Nanobody substitutions against a WYL domain-containing protein

An arginine, long and positively charged, heads a run of strand residues near the C-terminus of the target, a WYL domain-containing protein from Sphingomonadales. A leucine and a phenylalanine follow closely, and the surface considered here also takes in a helix rich in charged residues. The binder is a nanobody, whose three variable loops are CDR1, CDR2 and CDR3.

Target sequence: MQQSPPDRRQTVETLSRAIAEWRMVNTTYNGEEMTLAPHQLFLRHDAMFVGAFNPGKNWRGPDDYRLSFFNLAGLGEVQIQTRGFRPLADYDGALPRPEDRSLFTLEPA

Starting nanobody: EVQLVESGGGLVQAGGSLRLSCVASGITSSLGSMAWYRQPPGNERDWVATILEDLELYADSVKGRFTVSRDNAKNTLYLQMNSLEPEDTATYYCWDPSRLIWGQGTLVTVSS

Modelled complex:
Amino acid sequence: MQQSPPDRRQTVETLSRAIAEWRMVNTTYNGEEMTLAPHQLFLRHDAMFVGAFNPGKNWRGPDDYRLSFFNLAGLGEVQIQTRGFRPLADYDGALPRPEDRSLFTLEPA
Amino acid sequence: EVQLVESGGGLVQAGGSLRLSCVASGITSSLGSMAWYRQPPGNERDWVATILEDLELYADSVKGRFTVSRDNAKNTLYLQMNSLEPEDTATYYCWDPSRLIWGQGTLVTVSS
Repeated sequence: MQQSPPDRRQTVETLSRAIAEWRMVNTTYNGEEMTLAPHQLFLRHDAMFVGAFNPGKNWRGPDDYRLSFFNLAGLGEVQIQTRGFRPLADYDGALPRPEDRSLFTLEPA
Repeated sequence: EVQLVESGGGLVQAGGSLRLSCVASGITSSLGSMAWYRQPPGNERDWVATILEDLELYADSVKGRFTVSRDNAKNTLYLQMNSLEPEDTATYYCWDPSRLIWGQGTLVTVSS
């Protein structure tokens, strides 16, 4: 009949592990499949977000790479992958807004 | 302002145990998310464990042997290390990702 939504605790655990180990994740966001390189978790008021690089976007080149930000409420099941990633070369740990509160991040370069 | 100071490192025989502490000094409201990393001699810094709210996460190499915990009243992060192996030899650092600060490290040497 009804399925339980993805466990927020499980999602946070999986993303935090992927961030700590520099591993890609597969997931859906609002129903669309994607593979992401998660860099940071943060709170914006009561909502939790992951900042991640999406190599599947149509980037013009490495100089244009930037993080996208995904509300965890919109994520489907997150599956950590064996494929790794390197942090974006210019990653500095900055958050998108002054009110955002960092929860976890990979070490800035 | 805020500083992280690790302690508890030393020389220990394989199979032994150590407990590391990381004290946050200065004015702080809470520790939030905190992590332990280690840097083996001649190698890059590797993630060891993270405590995030009420979650405890561990690298595969230490799972079942190490336990991260904290005492918010003392602004102290702990790493209990059991069943130590020579491969655990490293300088251990605590990391505060919300403030982007590292401690200065404490050396753990595990002899066979």

All structures here are computed rather than measured, and every verdict on binding is a prediction drawn from the modeled interface. Residues are numbered sequentially along each chain, not by an antibody scheme. Substitutions are always in the binder, and each design is compared with the current lead. At first this is the starting nanobody, which cannot be placed reliably on the target.

1. Under P97F, in CDR3, the interface with the target is predicted to become weaker. A rigid proline gives way to a large aromatic residue with a freer backbone. Neither version settles into a dependable position, so there are no contacts to explain the decline. The starting nanobody remains the current lead.

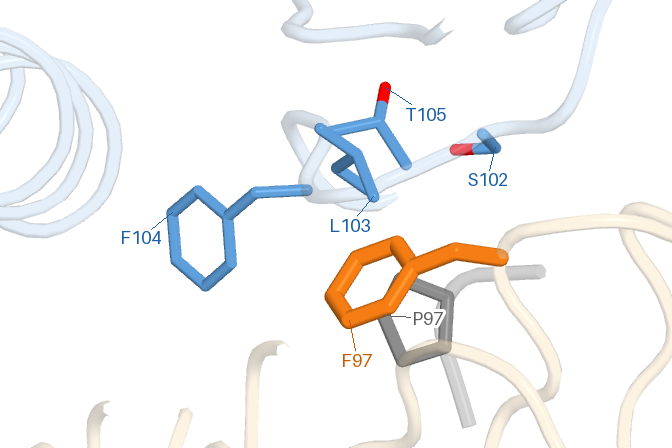
P97F is shown near target S102, L103, F104 and T105, with the old side chain gray, the new one orange and the target's residues blue. Throughout, dashed lines are the polar contacts of just the one model drawn; the text goes by what most predictions agree on, which may be fewer bonds.

2. When it comes to L55N+Y58T, both in CDR2, predicted binding gets worse. The pair trades a leucine and an aromatic ring for smaller, polar side chains. The placement is uncertain before and after, and the effects of the two substitutions cannot be separated. Neither is kept.

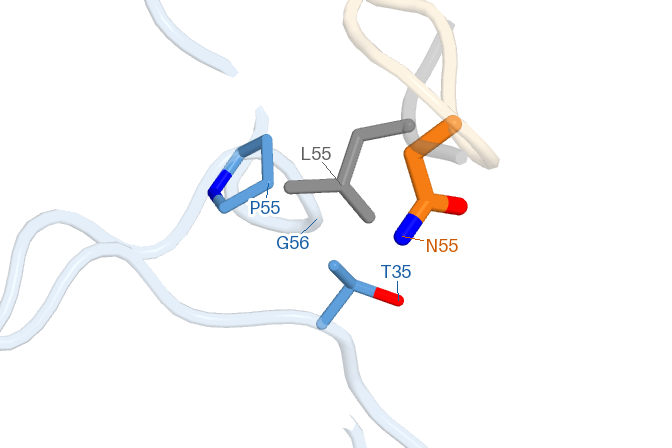
L55N is shown with target T35, P55 and G56, the old binder laid onto the new pose.

3. Carrying S33G, in CDR1, the nanobody is predicted to bind about as well as the current lead. The model does now find a definite placement, in which the backbone of binder G33 forms a hydrogen bond with the backbone of target L103. That brings no clear gain, and the starting sequence stays.

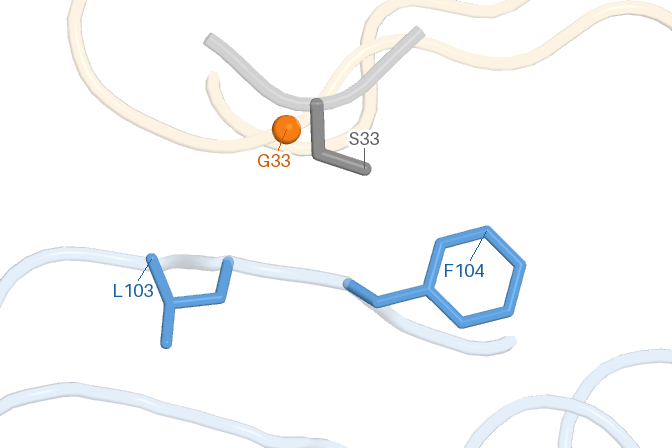
S33G is shown with target L103 and F104.

4. Following G32L+S98E, in CDR1 and CDR3 respectively, the complex shows greatly improved binding in the prediction. Where the starting nanobody has no settled placement, this design engages the target's strand. Binder L32 lies against target R101 and L103, offering a nonpolar partner to both the arginine's hydrocarbon stem and the leucine. Binder E98 rests against target R101 and S102 and forms a salt bridge with R101. Both suit this surface, although this design alone cannot divide the credit. It becomes the current lead.

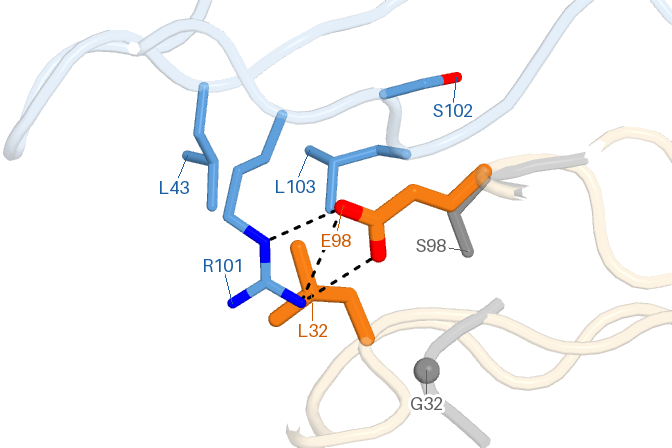
G32L+S98E is shown with target L43, R101, S102 and L103.

5. Under L32G+L100K, in CDR1 and CDR3, the interface is expected to become much weaker. In the current lead, binder L32 covers target R101 and L103, while binder L100 touches P108 in a target loop. Glycine removes the first side chain, lysine puts a charge on the second, and the complex loses its defined arrangement. Either change could be responsible, and both leucines are retained.

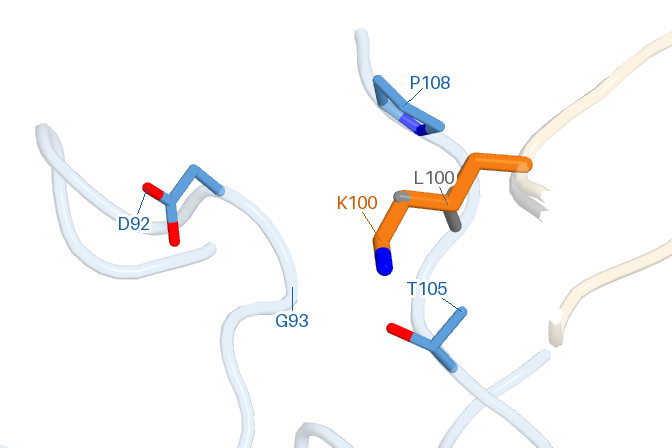
L100K is shown with target D92, G93, T105 and P108.

6. As for L100M, in CDR3, predicted binding gets worse. Methionine keeps the leucine's contact with target P108 and also reaches target G93. Elsewhere, binder W47 gains contact with target F104, binder P97 moves from target F104 to L103, and binder E98 loses touch with target S102. The longer, more flexible side chain may unsettle the way CDR3 sits on the strand. The current lead is unchanged.

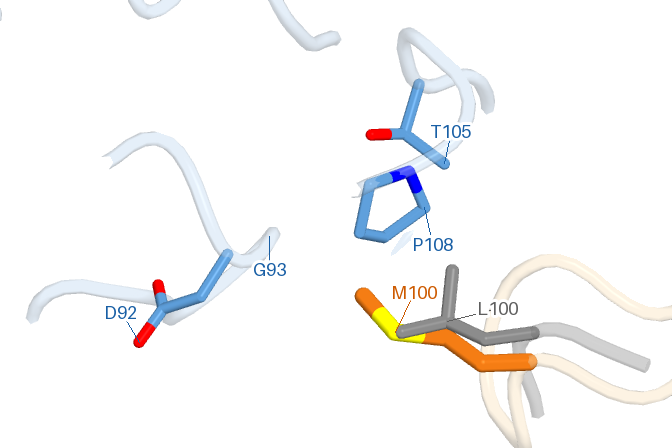
L100M is shown with target D92, G93, T105 and P108.

7. Carrying E98R, in CDR3, the nanobody is probably a far weaker binder than the current lead. The glutamate lies against target R101 and S102 and pairs with the charge of R101. With arginine in its place, no trustworthy placement is found. The likely reason is that an attraction has become a repulsion between two positive side chains. Glutamate stays.

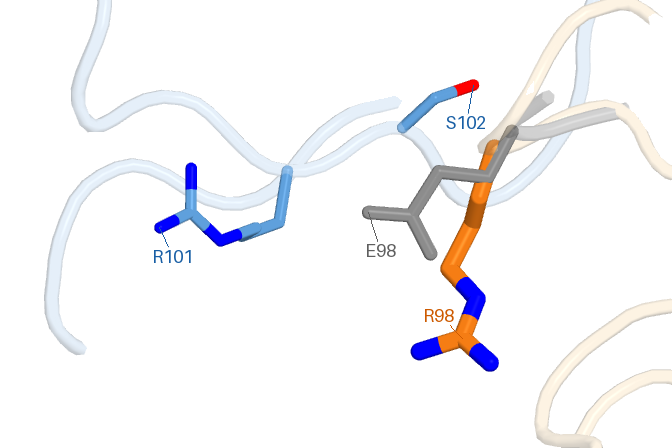
E98R is shown with target R101 and S102.

8. Following S30H+L100F, in CDR1 and CDR3, the modeled complex shows severely impaired binding. Binder S30 forms hydrogen bonds to target R101 through both its backbone and its side chain, and histidine keeps only the backbone bond. Binder F100 spreads beyond the leucine's partner, target P108, to G93 and T105. The lost bond or the added bulk could account for the decline, and the design does not distinguish them. Both substitutions are discarded.

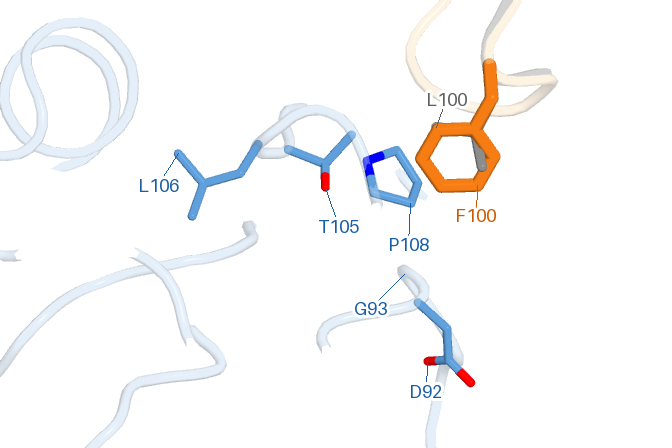
L100F is shown with target D92, G93, T105, L106 and P108.

9. Under E98V, in CDR3, the interface is predicted to become much weaker. Valine still touches target S102, but it loses both the packing and the salt bridge with target R101. The backbone hydrogen bond from binder S30 to R101 also goes. Binder R99 no longer sits close to the like charge of R101, but any relief is evidently too small to compensate. Since both a neutral and a positive replacement fare badly, the negative charge at position 98 appears to be important, and E98 is kept.

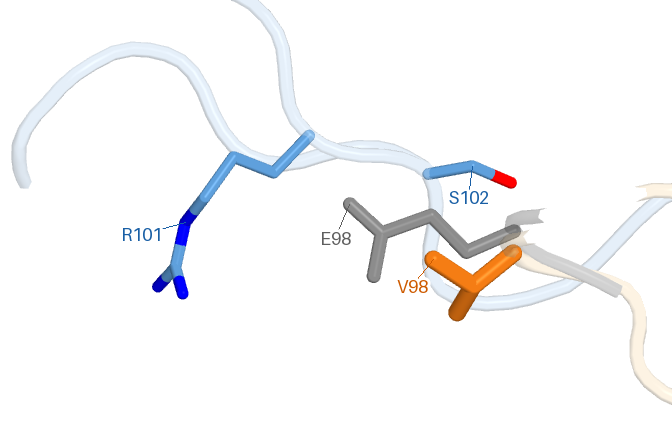
E98V is shown with target R101 and S102.

10. When it comes to P97E, in CDR3, predicted binding gets much worse. The proline makes a backbone hydrogen bond to target S102 and lies against target F104. Glutamate touches S102, L103 and F104, with hydrogen bonds to S102 and the backbone of target T105, but the whole binder shifts. Binder Y37 and W102 gain contact with target P108, and binder W47 with F104. Meanwhile, binder S30 and Y58 lose their backbone hydrogen bonds to target R101 and R17 respectively, and binder E98 no longer nestles against R101. The new contacts seem to come at the expense of better ones, so the current lead stands.

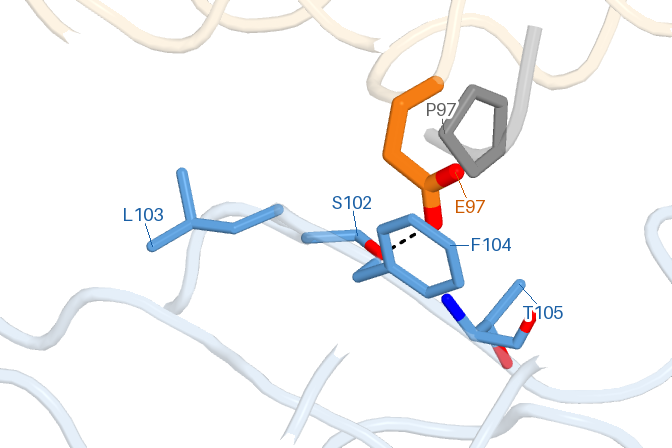
P97E is shown with target S102, L103, F104 and T105.

11. Carrying S33G, in CDR1, the nanobody is probably a stronger binder than the current lead. Serine donates a hydrogen bond to the backbone of target L103, whereas glycine only grazes that residue. New contacts appear elsewhere: binder S29 forms a hydrogen bond to target R101, the backbone of binder D54 forms one to target R9, and binder P97 meets L103. Removing the side chain may let the loops settle more comfortably. The same substitution is about neutral in design 3, so its value appears to depend on the L32 and E98 background. This design becomes the current lead.

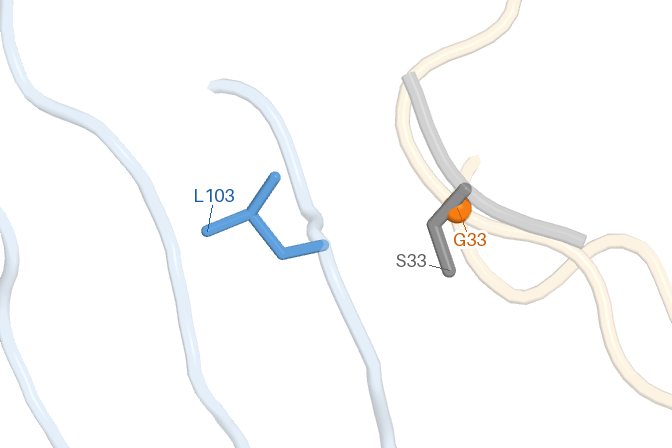
S33G is shown with target L103.

12. Following L52I, in CDR2, the complex shows improved binding in the prediction. Both isomers lie against target L103, and the only other change is that binder P97 loses its contact with that leucine. The contacts do not explain the gain, although isoleucine, which branches nearer the backbone, may fit this nonpolar spot better. I52 is carried forward in the new current lead.

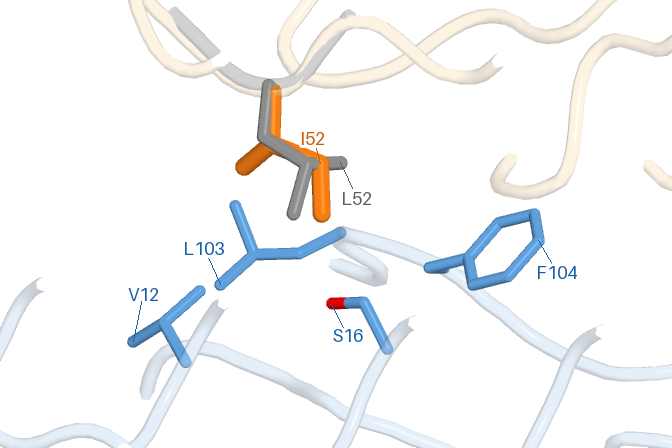
L52I is shown with target V12, S16, L103 and F104.

13. Under L55E, in CDR2, the interface is expected to become weaker. Leucine rests on the target's helix, across R9, V12 and E13. Glutamate stays against R9 and forms a salt bridge with it, but gives up V12 and E13, and binder S29 loses its hydrogen bond to target R101. The new ion pair apparently does not repay the lost nonpolar packing, and the nearby negative charge of target E13 may add to the cost. Leucine is retained.

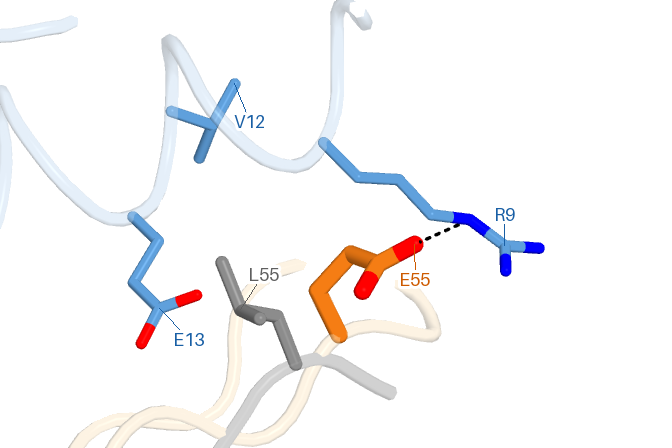
L55E is shown with target R9, V12 and E13.

14. As for L100T, in CDR3, predicted binding gets worse. Threonine still touches target P108, but it is smaller and more polar than leucine, and binder P97 loses its backbone hydrogen bond to target S102. As with methionine in design 6, the contact with P108 survives while a neighboring CDR3 contact does not. This suggests that the shape of L100 helps position the loop. The current lead is unchanged.

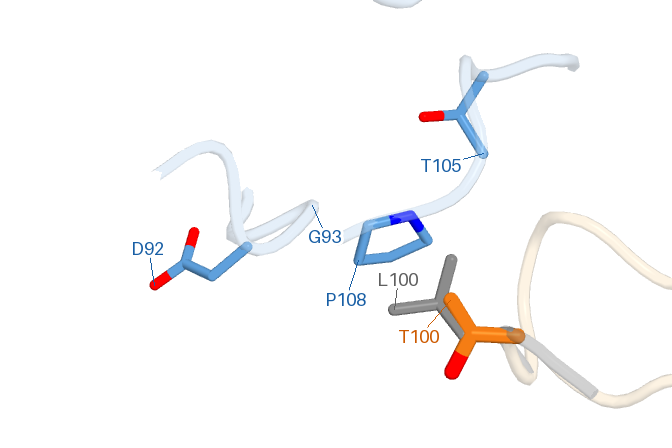
L100T is shown with target D92, G93, T105 and P108.

15. Carrying L57I, in CDR2, the nanobody is probably a stronger binder than the current lead. Isoleucine keeps the leucine's contacts with target E13 and S16 and extends along the helix to R17. Binder W47, in the framework, also comes to rest against R17, while binder S29 loses its hydrogen bond to target R101. Fuller coverage of the helix, including the hydrocarbon stem of R17, plausibly outweighs that loss. This design becomes the current lead.

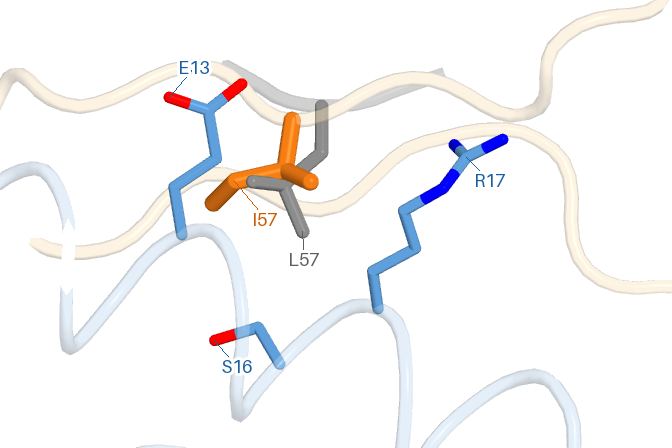
L57I is shown with target E13, S16 and R17.

16. Following P97Y, in CDR3, the modeled complex shows severely impaired binding. Tyrosine preserves the backbone hydrogen bond to target S102 and the contact with F104, and adds target L103 and T105. Binder I52 also gains contact with F104. However, binder W47 loses target E21, and binder W95 loses both its hydrogen bond to the backbone of T105 and its contact with target E107. Phenylalanine, glutamate and tyrosine all fare worse than proline here, which suggests that the position needs a compact residue that holds the loop's shape. P97 stays.

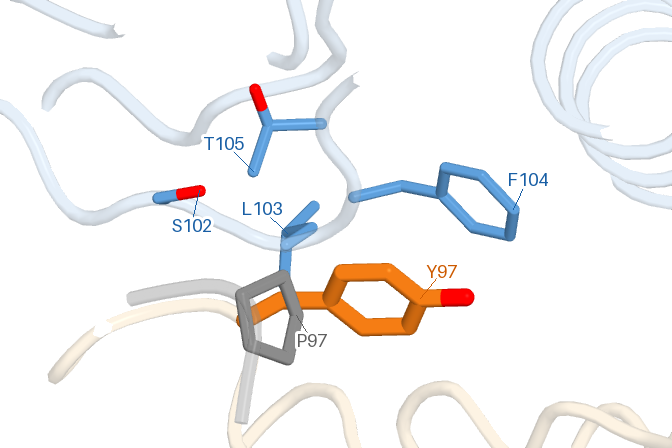
P97Y is shown with target S102, L103, F104 and T105.

The best design overall is design 15, which carries G32L+S33G+L52I+L57I+S98E. It is predicted to bind far better than the starting nanobody, and its interface is modeled with confidence.

Final nanobody: EVQLVESGGGLVQAGGSLRLSCVASGITSSLLGMAWYRQPPGNERDWVATIIEDLEIYADSVKGRFTVSRDNAKNTLYLQMNSLEPEDTATYYCWDPERLIWGQGTLVTVSS

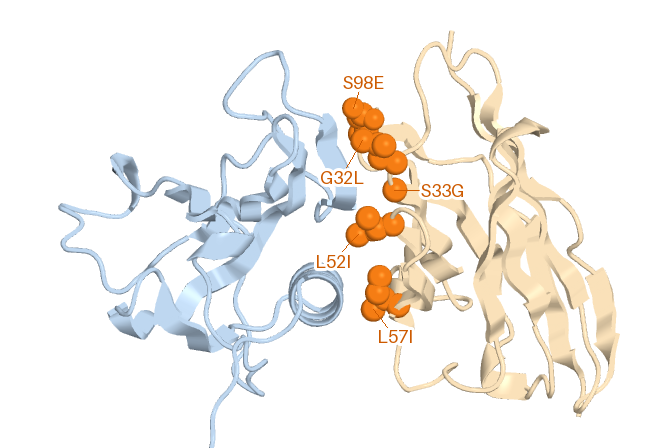
The whole final complex is shown with the target pale blue, the binder pale orange and the side chains that differ from the start as orange spheres.

The predictions favor a binder that spans the target's strand and helix together. On the strand, the clearest requirement is an acidic partner for target R101, supplied by binder E98 and accompanied by leucine at position 32 and a backbone hydrogen bond from S30. Target L103 and F104 are met by modestly sized side chains at binder L32, I52, T50 and P97, with glycine preferred at 33 once L32 and E98 are present. Farther along, binder W95, L100 and W102 hold target T105, E107 and P108, and leucine is the best residue tried at 100.

On the helix, the predictions favor branched nonpolar side chains, leucine at binder position 55 and isoleucine at 57, lying across target R9, V12, E13, S16 and R17. Binder W47 covers target R17, A20 and E21, and the backbone of binder Y58 bonds to R17. Binder D54 and D60 supply the salt bridges to target R9 and R17, although their contributions are not tested separately.

The models disfavor a positive or nonpolar residue at binder position 98, a bulky or charged replacement for P97, a longer or more polar side chain at 100, and trading the packing of L55 for a salt bridge. Extra contacts at one position tend not to improve predicted binding when they displace contacts already made by the rest of the binder.